Student: A tryptophan on a helix, with acidic residues nearby, stands out at this site on the dynein light chain of Cicer arietinum. The binder is an antibody Fv, numbered sequentially along each chain.

The target is: MTKTKRKKNASEDPTENPISMSPPPPSSPQRPSDPPKKIIIINADMGRDMQWEAFDISVTVFEHFSEDRTIAEEIKSEFDRIYGPTWHCIVGRNFGSFVTHKPNHFVYFYLERKAVLLFKYG

The starting design is: VH: QVQLKQSGPGLVQPSQSLSITCTVSGFSLSSYHVHWVRQSPGKGLEWLGVIGAYGLTLYNTPFTSRLSINKDNSKSQVFFKMNSLQSNDTAIYYCARDGDSPGQGFAYWGQGTLVTVSA VL: DILLTQSPVILSVSPGERVSFSCRASQSIDNKLHWYQQRTNGSPRLLIKYATTLESGIPSRFSGSGSGTDFTLSINSVESEDIADYYCQQGFDRPYTFGAGTKLELK

This is the structural model for those sequences.
């Protein structure tokens, strides 16, 4: 059964979304269930521990690499190692996406100003 | 053989800082998360936070302002520091590691460090 | 935070009896529940992961069942070394939380 599908994300187009991309400052201490401050979850079908793993890996990979393809490859490779193949990762600023994914194995989030799409299928 | 060995003080004065070192063997800190859990008569077992394999930290909400977890992968050491201790912080403090994958429960535990905060 | 309610507080049984420990979650946690044993002066010891999977090295007399909100740990024939406190822990969402525990004692 095909699971969660993602609509095109138009919020990254400055002409279609003039609203600030920065999250507001939290009014209270950040909860442990909240993502790191740099990360904005757009859509998820994934357990919270696995999401946190994706965030932990992504923050580190972004610190060490700047090329989007290399970042995507490193995140995908680490998820294959930890959770078994086959994961797919797409990193970039302005893209639409529509994918089929295994249930509970999909996350789409921004890290700073880049979108990260990570899902398992195959 | 996976082991976690803890150090640190046994008696702490009110408002002082607690520091515990968890020294690990049999695995790499770059590959596994290390969690901190305490056990007190009043609140039982209480998850305090985690430092991830890649260094990201996450703290339980009541502790965000006074807890700091750091590590040195090359020394196989995790450092737990909590400031401004009060008497209700008296507890046994544990470091713990997940099983083979994150979220499989805490398969390995340190021996615990009893911390007593005098009244 | 997800509340885990363990019952009963104390179980008193004779050696060889079957015993069951209950853990109820305040919301569905799928199968993300783990069980621990803690003997006097010892650290917690993982028994069951993901509600039903026996951890390596744990005797086969231990088993777990349940999903969603209601979970059970069972010992099919209690032995004297099973005298301990037993805790459930949810790994579904952070902060991770534990039940208050059930003490197993022999009559």
């Amino acid at each position: 059964m095909t699971k969660t599908k993602r609509k095109k994300n138009a919020s990254e187009d400055p002409t279609e979304n003039p609203i600030s991309m920065s999250p507001p400052p939290p009014s209270s201490p950040q909860r442990p269930s909240d993502p790191p401050k740099k990360i904005i979850i757009i859509n998820a079908d994934m357990g919270r521990d696995m999401q946190w793993e994706a965030f932990d890996i992504s923050v580190t990979v972004f610190e060490h690499f700047s090329e989007d393809r290399t970042i995507a490859e490193e995140i995908k490779s680490e998820f294959d190692r930890i959770y078994g193949p086959t994961w797919h990762c797409i990193v970039g600023r302005n893209f639409g996406s529509f994918v089929t994914h295994k249930p509970n194995h999909f996350v789409y989030f921004y890290l700073e100003r880049k979108a990260v799409l990570l899902f398992k299928y195959g | 053989q996976v082991q976690l060995k803890q150090s640190g003080p046994g008696l702490v004065q009110p408002s002082q800082s607690l520091s515990i070192t968890c020294t690990v063997s049999g695995f790499s800190l770059s590959s596994y998360h290390v969690h901190w859990v305490r056990q007190s008569p009043g609140k039982g077992l209480e998850w305090l936070g985690v430092i991830g394999a890649y260094g990201l930290t996450l703290y339980n909400t009541p502790f965000t302002s006074r807890l700091s977890i750091n590590k040195d992968n090359s020394k196989s050491q995790v450092f737990f520091k909590m400031n401004s201790l009060q008497s209700n912080d008296t507890a046994i403090y544990y470091c713990a590691r997940d099983g083979d994958s994150p979220g499989q429960g805490f398969a390995y535990w340190g021996q615990g460090t009893l911390v007593t905060v005098s009244a | 935070d997800i509340l885990l309610t363990q019952s009963p507080v104390i179980l008193s049984v004779s050696p060889g009896e079957r015993v069951s420990f209950s853990c109820r979650a305040s919301q569905s946690i799928d199968n993300k529940l783990h069980w621990y044993q803690q003997r006097t002066n010892g650290s917690p010891r993982l028994l069951i992961k993901y509600a039903t999977t026996l951890e390596s090295g744990i005797p086969s007399r231990f088993s777990g069942s349940g999903s969603g909100t209601d979970f059970t740990l069972s010992i099919n024939s209690v032995e004297s070394e099973d005298i301990a406190d037993y805790y459930c822990q949810q790994g579904f969402d952070r902060p991770y939380t534990f039940g208050a525990g059930t003490k197993l004692e022999l009559k």

How do they meet?

Tutor: All structures and binding effects here come from computation, not measurement. That tryptophan, target W52, lies against heavy H33, V50, L56 and L58 and light R94. CDR-H2 follows the helix around target D56, while CDR-L3 meets target R48, D49 and loop residue P32.

Student: Is it correct to say that the first candidate, light G91N, outperforms the starting design?

Tutor: No, it is predicted to underperform. Glycine and asparagine alike only graze target D49 from this CDR-L3 position. Meanwhile, light R94 loses its packing on target P32 and its backbone hydrogen bond to target S33, so the added side chain may disturb the loop.

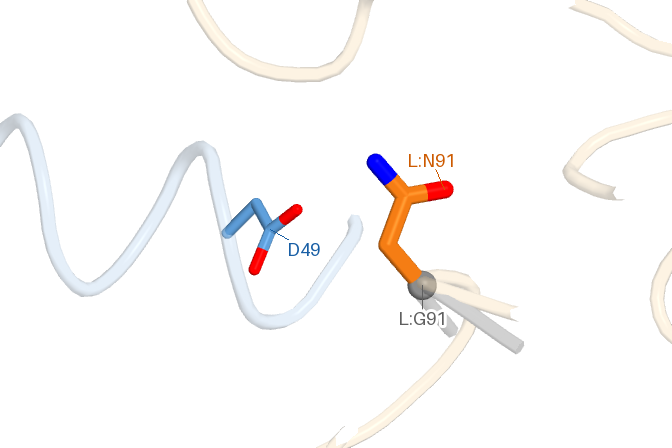
Light G91N is shown near target D49, with the old residue in gray, the new in orange and the target in blue. The close-ups each come from a single predicted structure, whose polar contacts are dashed; a bond that most other predictions lack is treated as absent in the text.

Student: Is heavy L56Q + light D93E a better, worse or equivalent binder?

Tutor: A far worse one, by prediction. Heavy L56 rests against target P36, W52 and D56, and light D93 forms a salt bridge with target R48. The candidate has no reliable pose, so I cannot separate the added polarity of glutamine from the added length of glutamate.

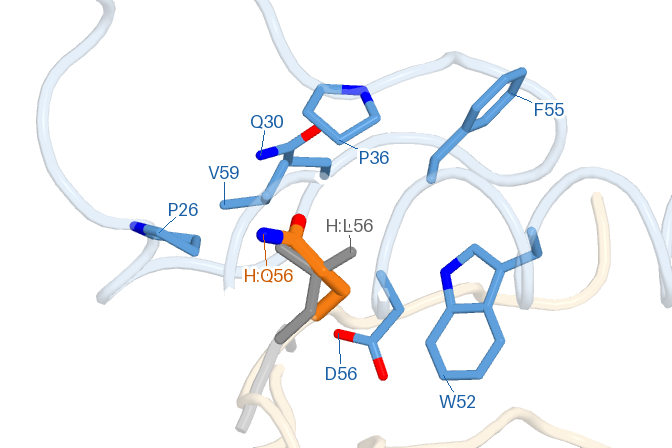
Heavy L56Q is shown with target residues including P36, W52, F55 and D56.

Student: Should I expect heavy L58W to boost binding?

Tutor: No, expect a steep decline. This CDR-H2 leucine fits against target P32 and W52. With tryptophan, no convincing pose emerges, perhaps because the double ring is too bulky for that space.

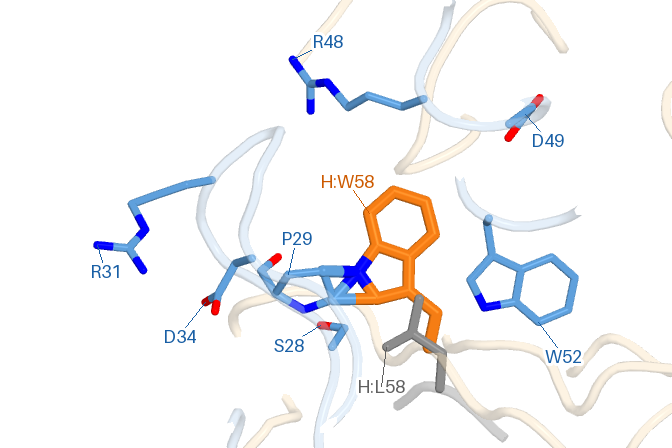
Heavy L58W is shown with target residues including R48, D49 and W52.

Student: How does heavy S31R fare against the starting design?

Tutor: It fares far better in the predictions and becomes the current lead. The CDR-H1 serine makes no lasting contact, whereas arginine reaches target E78 for a salt bridge and lies along target R81. Those gains apparently outweigh bringing two positive charges together.

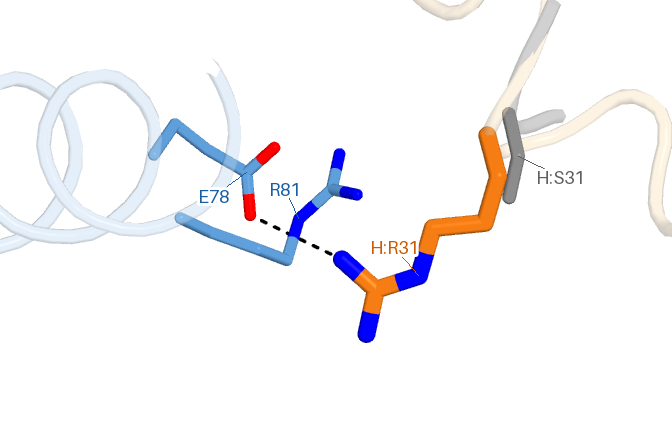
Heavy S31R is shown with target E78 and R81.

Student: Is light G91N + F92A likely to gain or lose affinity?

Tutor: It is likely to lose affinity. Asparagine again just brushes target D49, and alanine gives up the phenylalanine's faint contact with target R48. Light G91N is unfavorable alone, so it could account for this without any harm from the alanine.

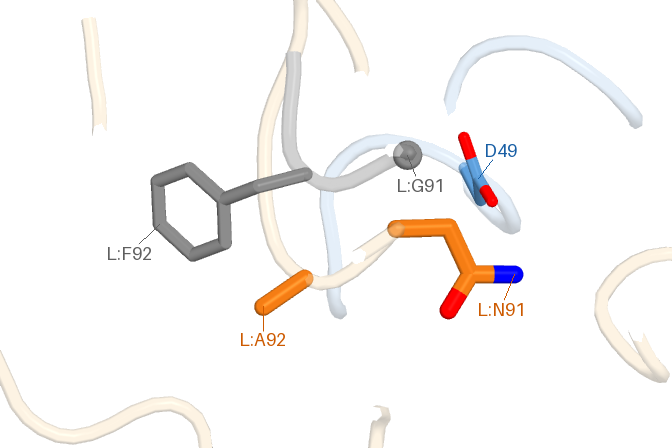
Light G91N + F92A is shown near target D49.

Student: After heavy G52N, how well does the antibody bind?

Tutor: Much less well, the predictions say. This CDR-H2 glycine sits just within reach of target W52 and D56. With asparagine the pose shifts: heavy H33 and V50 leave target W52, and heavy A53 loses its backbone hydrogen bond to target D56. New CDR-L3 contacts do not compensate. Glycine probably lets the loop lie close to the helix.

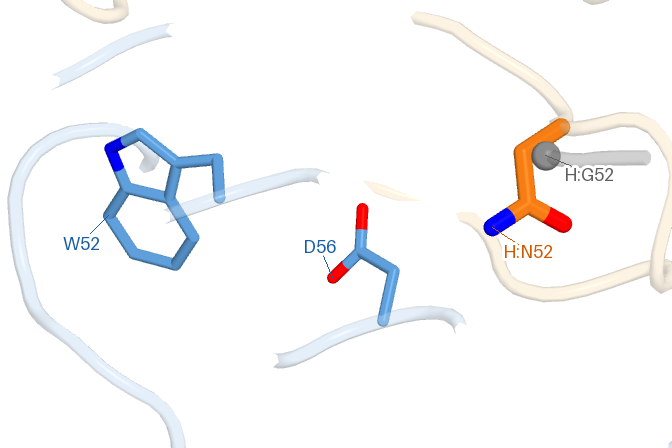
Heavy G52N is shown with target W52 and D56.

Student: Would it be correct to say that heavy S101H + P102R beats the current lead?

Tutor: No, it is computed to bind less well. In CDR-H3, histidine skims target I82 just as serine does. Arginine keeps the proline's contact with target I82 and adds a salt bridge to target E53, but approaches positive target R81. Heavy L58 and light R94 and P95 all lose target P32, which may cost more than the bridge earns.

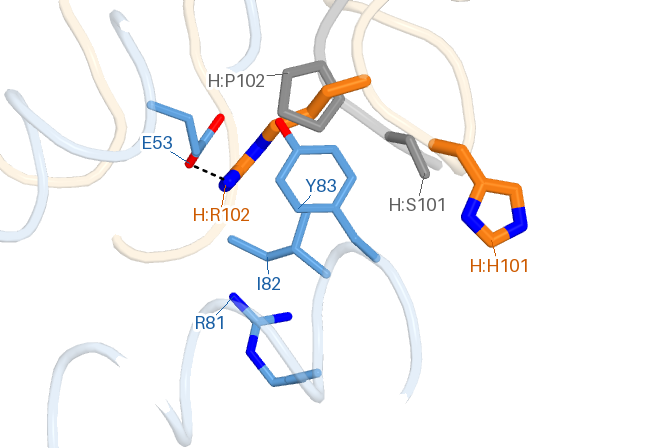
Heavy S101H + P102R is shown with target E53, R81, I82 and Y83.

Student: How would you rate heavy R31S + H33Y: better, worse or equivalent?

Tutor: Far worse, as modelled. Serine surrenders the arginine's contacts with target E78 and R81. Tyrosine, like histidine, lies against target W52 and hydrogen-bonds to target E53, and it adds packing on the latter. Undoing the earlier gain could explain the drop, leaving tyrosine's own effect uncertain.

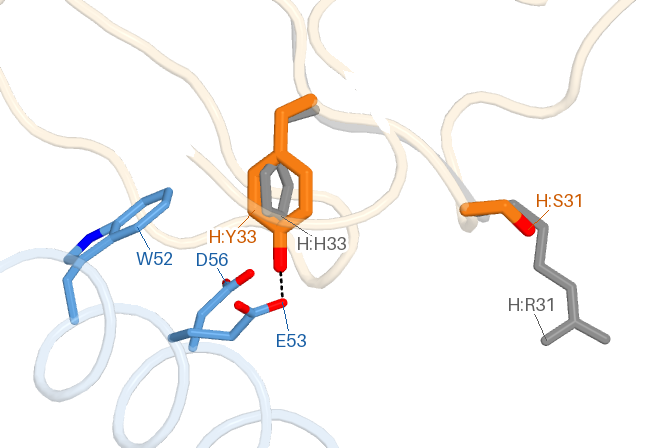
Heavy R31S + H33Y is shown near target W52, E53 and D56, with the old binder laid onto the new pose.

Student: Should I expect a boost from heavy Y54F?

Tutor: No, a large decline is expected. Phenylalanine preserves this CDR-H2 residue's packing on target D56, I57, T60 and E78, and its backbone hydrogen bonds. But without the hydroxyl, the hydrogen bond to target E78 disappears. That bond appears important, since extra packing on target E53 by heavy H33 and P102 does not make up for it.

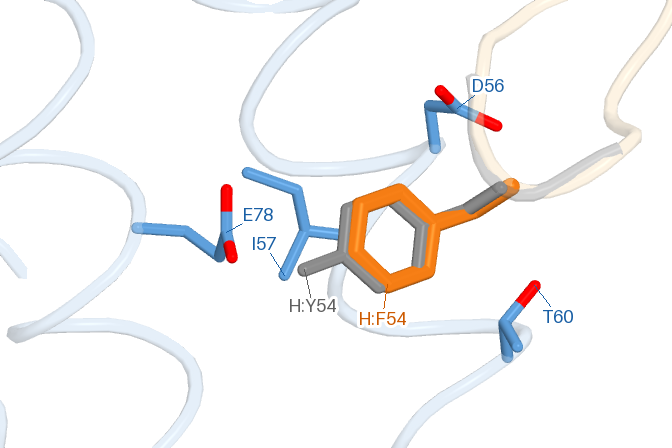
Heavy Y54F is shown with target D56, I57, T60 and E78.

Student: Briefly, how does heavy L58G compare with the current lead?

Tutor: It fares about equally in the predictions, and the lead stays. Glycine loses target P32 and hardly reaches target W52, but framework residue heavy W47 now meets that proline and may compensate. This position seems to tolerate lost bulk much better than added bulk.

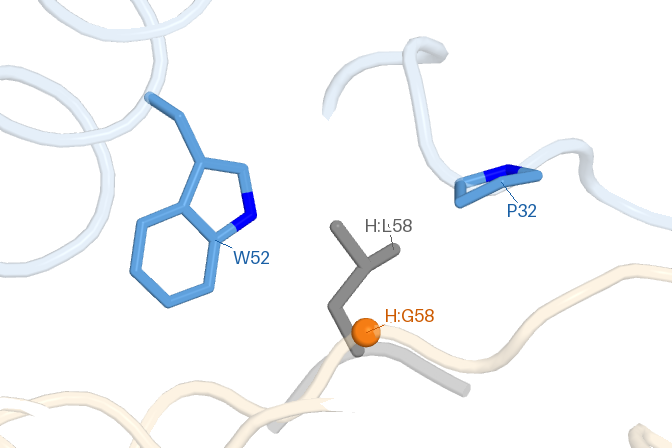
Heavy L58G is shown with target P32 and W52.

Student: Would heavy H33N + light Y96G gain or lose affinity?

Tutor: It is likely to gain, and both mutations enter the current lead. Asparagine keeps the hydrogen bond to target E53 but leaves target W52. Glycine removes the CDR-L3 tyrosine's packing and hydrogen bond with target D49. Elsewhere, heavy W47 picks up target P32 and heavy P102 picks up target E53. The fit may settle differently, but the contacts don't clearly explain the gain or credit either mutation.

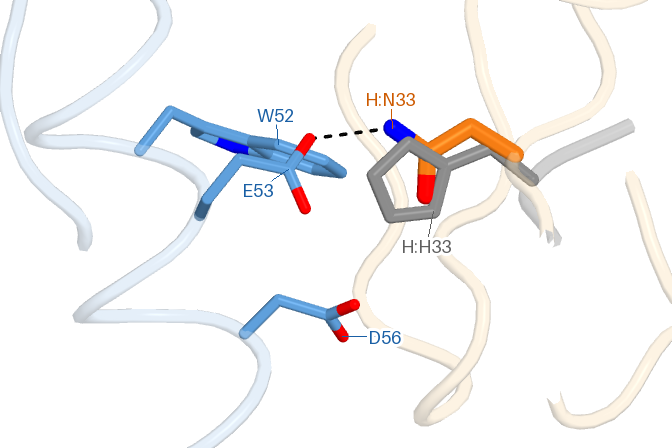
Heavy H33N is shown with target W52, E53 and D56.

Student: How well does it bind after heavy Y54Q?

Tutor: Probably far less well. Glutamine retains the backbone hydrogen bonds and packs against target D56, I57 and T60, but loses all contact with target E78. Together with the phenylalanine result, this suggests the position needs a hydrogen-bonding group held out at tyrosine's reach.

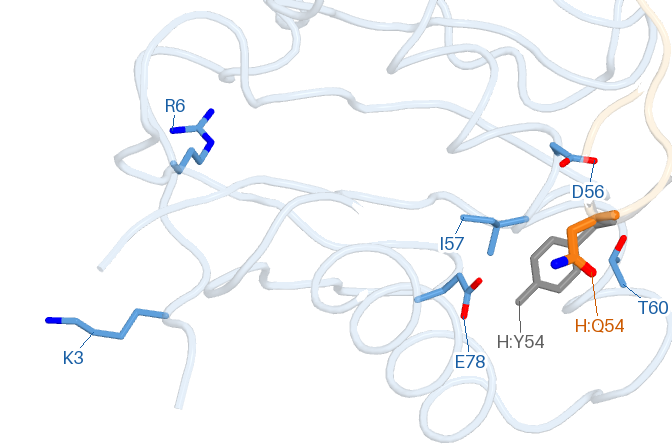
Heavy Y54Q is shown with target residues including D56, I57, T60 and E78.

Student: Is it correct that heavy S101I + light G96Y outperforms the current lead?

Tutor: Correct, it is predicted to, and it takes over as lead. Isoleucine trades the serine's hydrogen bond to the backbone of target I82 for packing on target Y83, a natural partner for a hydrophobic side chain. The restored tyrosine regains its packing and hydrogen bond with target D49, while heavy W47 lets go of target P32. Either mutation, or both, could supply the gain.

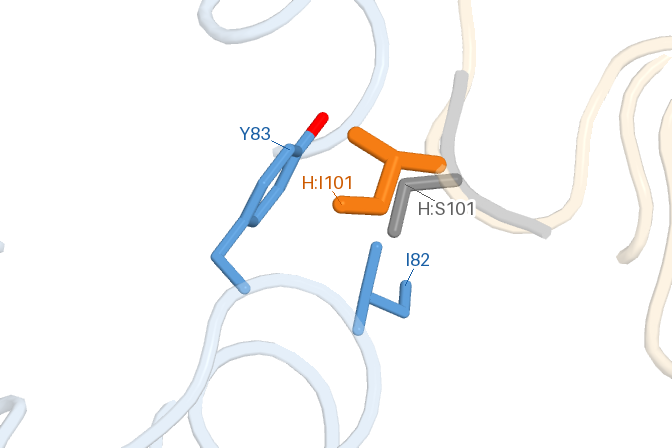
Heavy S101I is shown with target I82 and Y83.

Student: Is light R94A + Y96A better, worse or equivalent?

Tutor: Worse, by computation. The arginine lies against target P32 and W52 and forms a salt bridge with target D49, which the tyrosine also holds. Neither alanine keeps a stable contact. Stripping both partners from that aspartate plausibly hurts, though their shares are unknown.

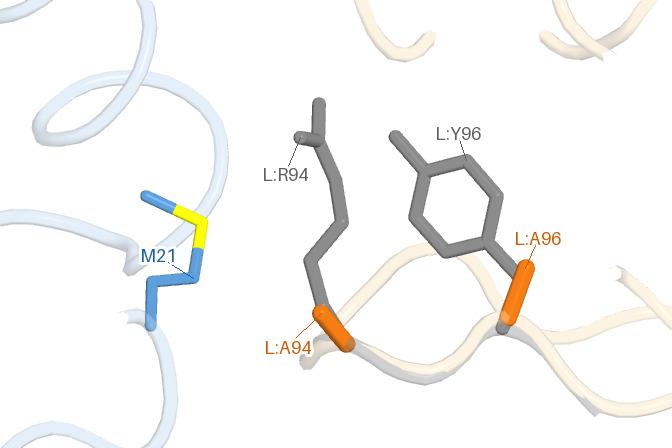
Light R94A + Y96A is shown with target M21, with the old binder laid onto the new pose.

Student: Can I expect light D93I + Y96F to boost binding?

Tutor: No, expect a decline. Isoleucine touches target S33 and R48 but cannot form the aspartate's salt bridge to the latter. Phenylalanine still meets target D49 but has no hydroxyl to bond with it. These charged target residues seem to prefer polar partners, although the two losses are not separated.

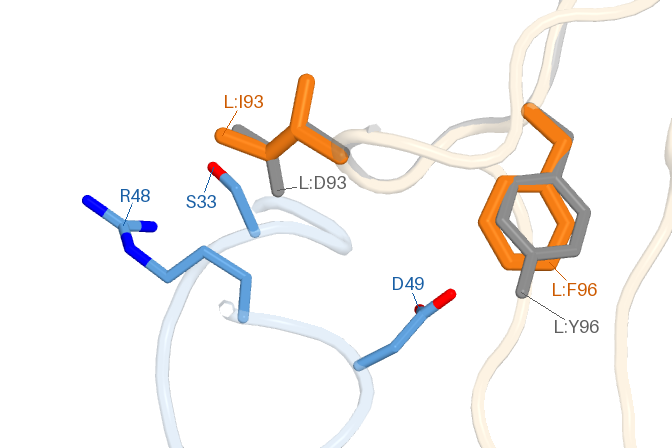
Light D93I + Y96F is shown with target S33, R48 and D49.

Student: How does heavy L58V + light Y96K fare?

Tutor: It fares worse in the predictions. Valine keeps the leucine's contacts with target P32 and W52, and heavy W47 joins in on that proline. Lysine replaces the tyrosine's packing and hydrogen bond with a salt bridge to target D49. A flexible lysine may fit less snugly than a ring, but the contacts don't settle the cause.

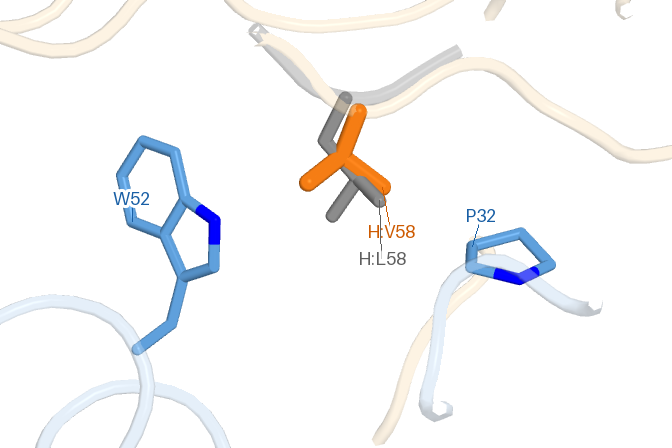
Heavy L58V is shown with target P32 and W52.

Student: Is heavy G103V likely to gain or lose affinity?

Tutor: It is likely to lose. The CDR-H3 glycine scarcely touches target D49, whereas valine presses against it. A nonpolar group may sit poorly beside that charge, or the loop may need glycine's flexibility.

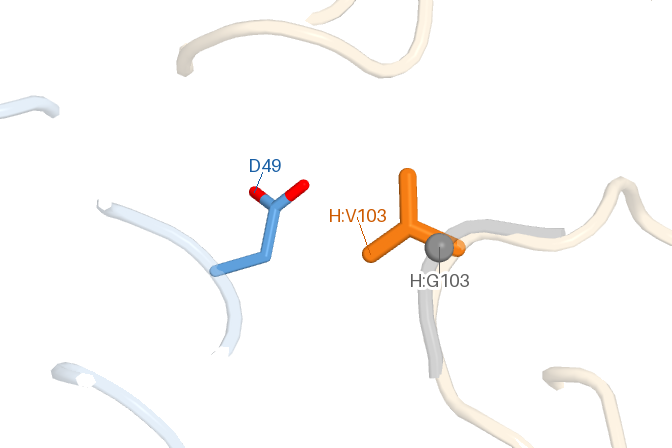
Heavy G103V is shown with target D49.

Student: Which design comes out best overall?

Tutor: The one with heavy S31R + H33N + S101I and the original light chain. It has a confidently modelled interface and is predicted to bind far better than the start.

Its sequence is: VH: QVQLKQSGPGLVQPSQSLSITCTVSGFSLSRYNVHWVRQSPGKGLEWLGVIGAYGLTLYNTPFTSRLSINKDNSKSQVFFKMNSLQSNDTAIYYCARDGDIPGQGFAYWGQGTLVTVSA VL: DILLTQSPVILSVSPGERVSFSCRASQSIDNKLHWYQQRTNGSPRLLIKYATTLESGIPSRFSGSGSGTDFTLSINSVESEDIADYYCQQGFDRPYTFGAGTKLELK

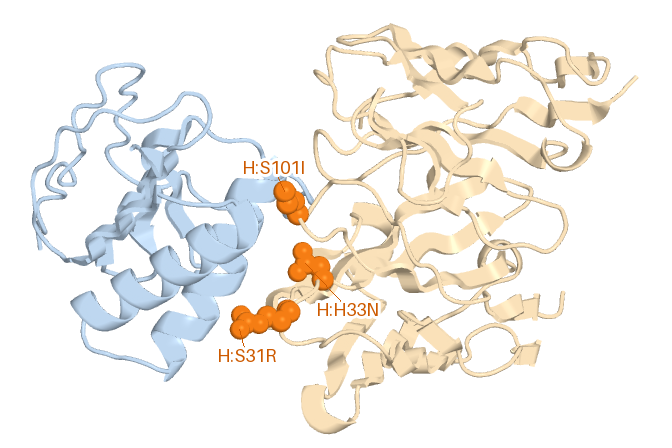
The final complex is shown with the target in pale blue, the binder in pale orange and side chains that differ from the start as orange spheres.

Student: What does this target want from a binder?

Tutor: The predictions most clearly favor tyrosine at heavy 54, hydrogen-bonded to target E78, and arginine at heavy 31. That arginine still lies along target R81 in the final model, though its salt bridge is absent there. CDR-H2 does best with glycine at heavy 52, its backbone bonded to target D56, and modest hydrophobic residues such as heavy V50 and L56 against target W52.

With less certainty, because the mutations come in pairs, they favor heavy N33 bonding to target E53, hydrophobic heavy I101 and P102 at target Y83 and I82, acidic light D93 opposite target R48, and light R94 and Y96 around target D49.

They argue against tryptophan at heavy 58, enlarging the glycines at heavy 52, heavy 103 or light 91, and trading polar partners of the target's charges for nonpolar packing.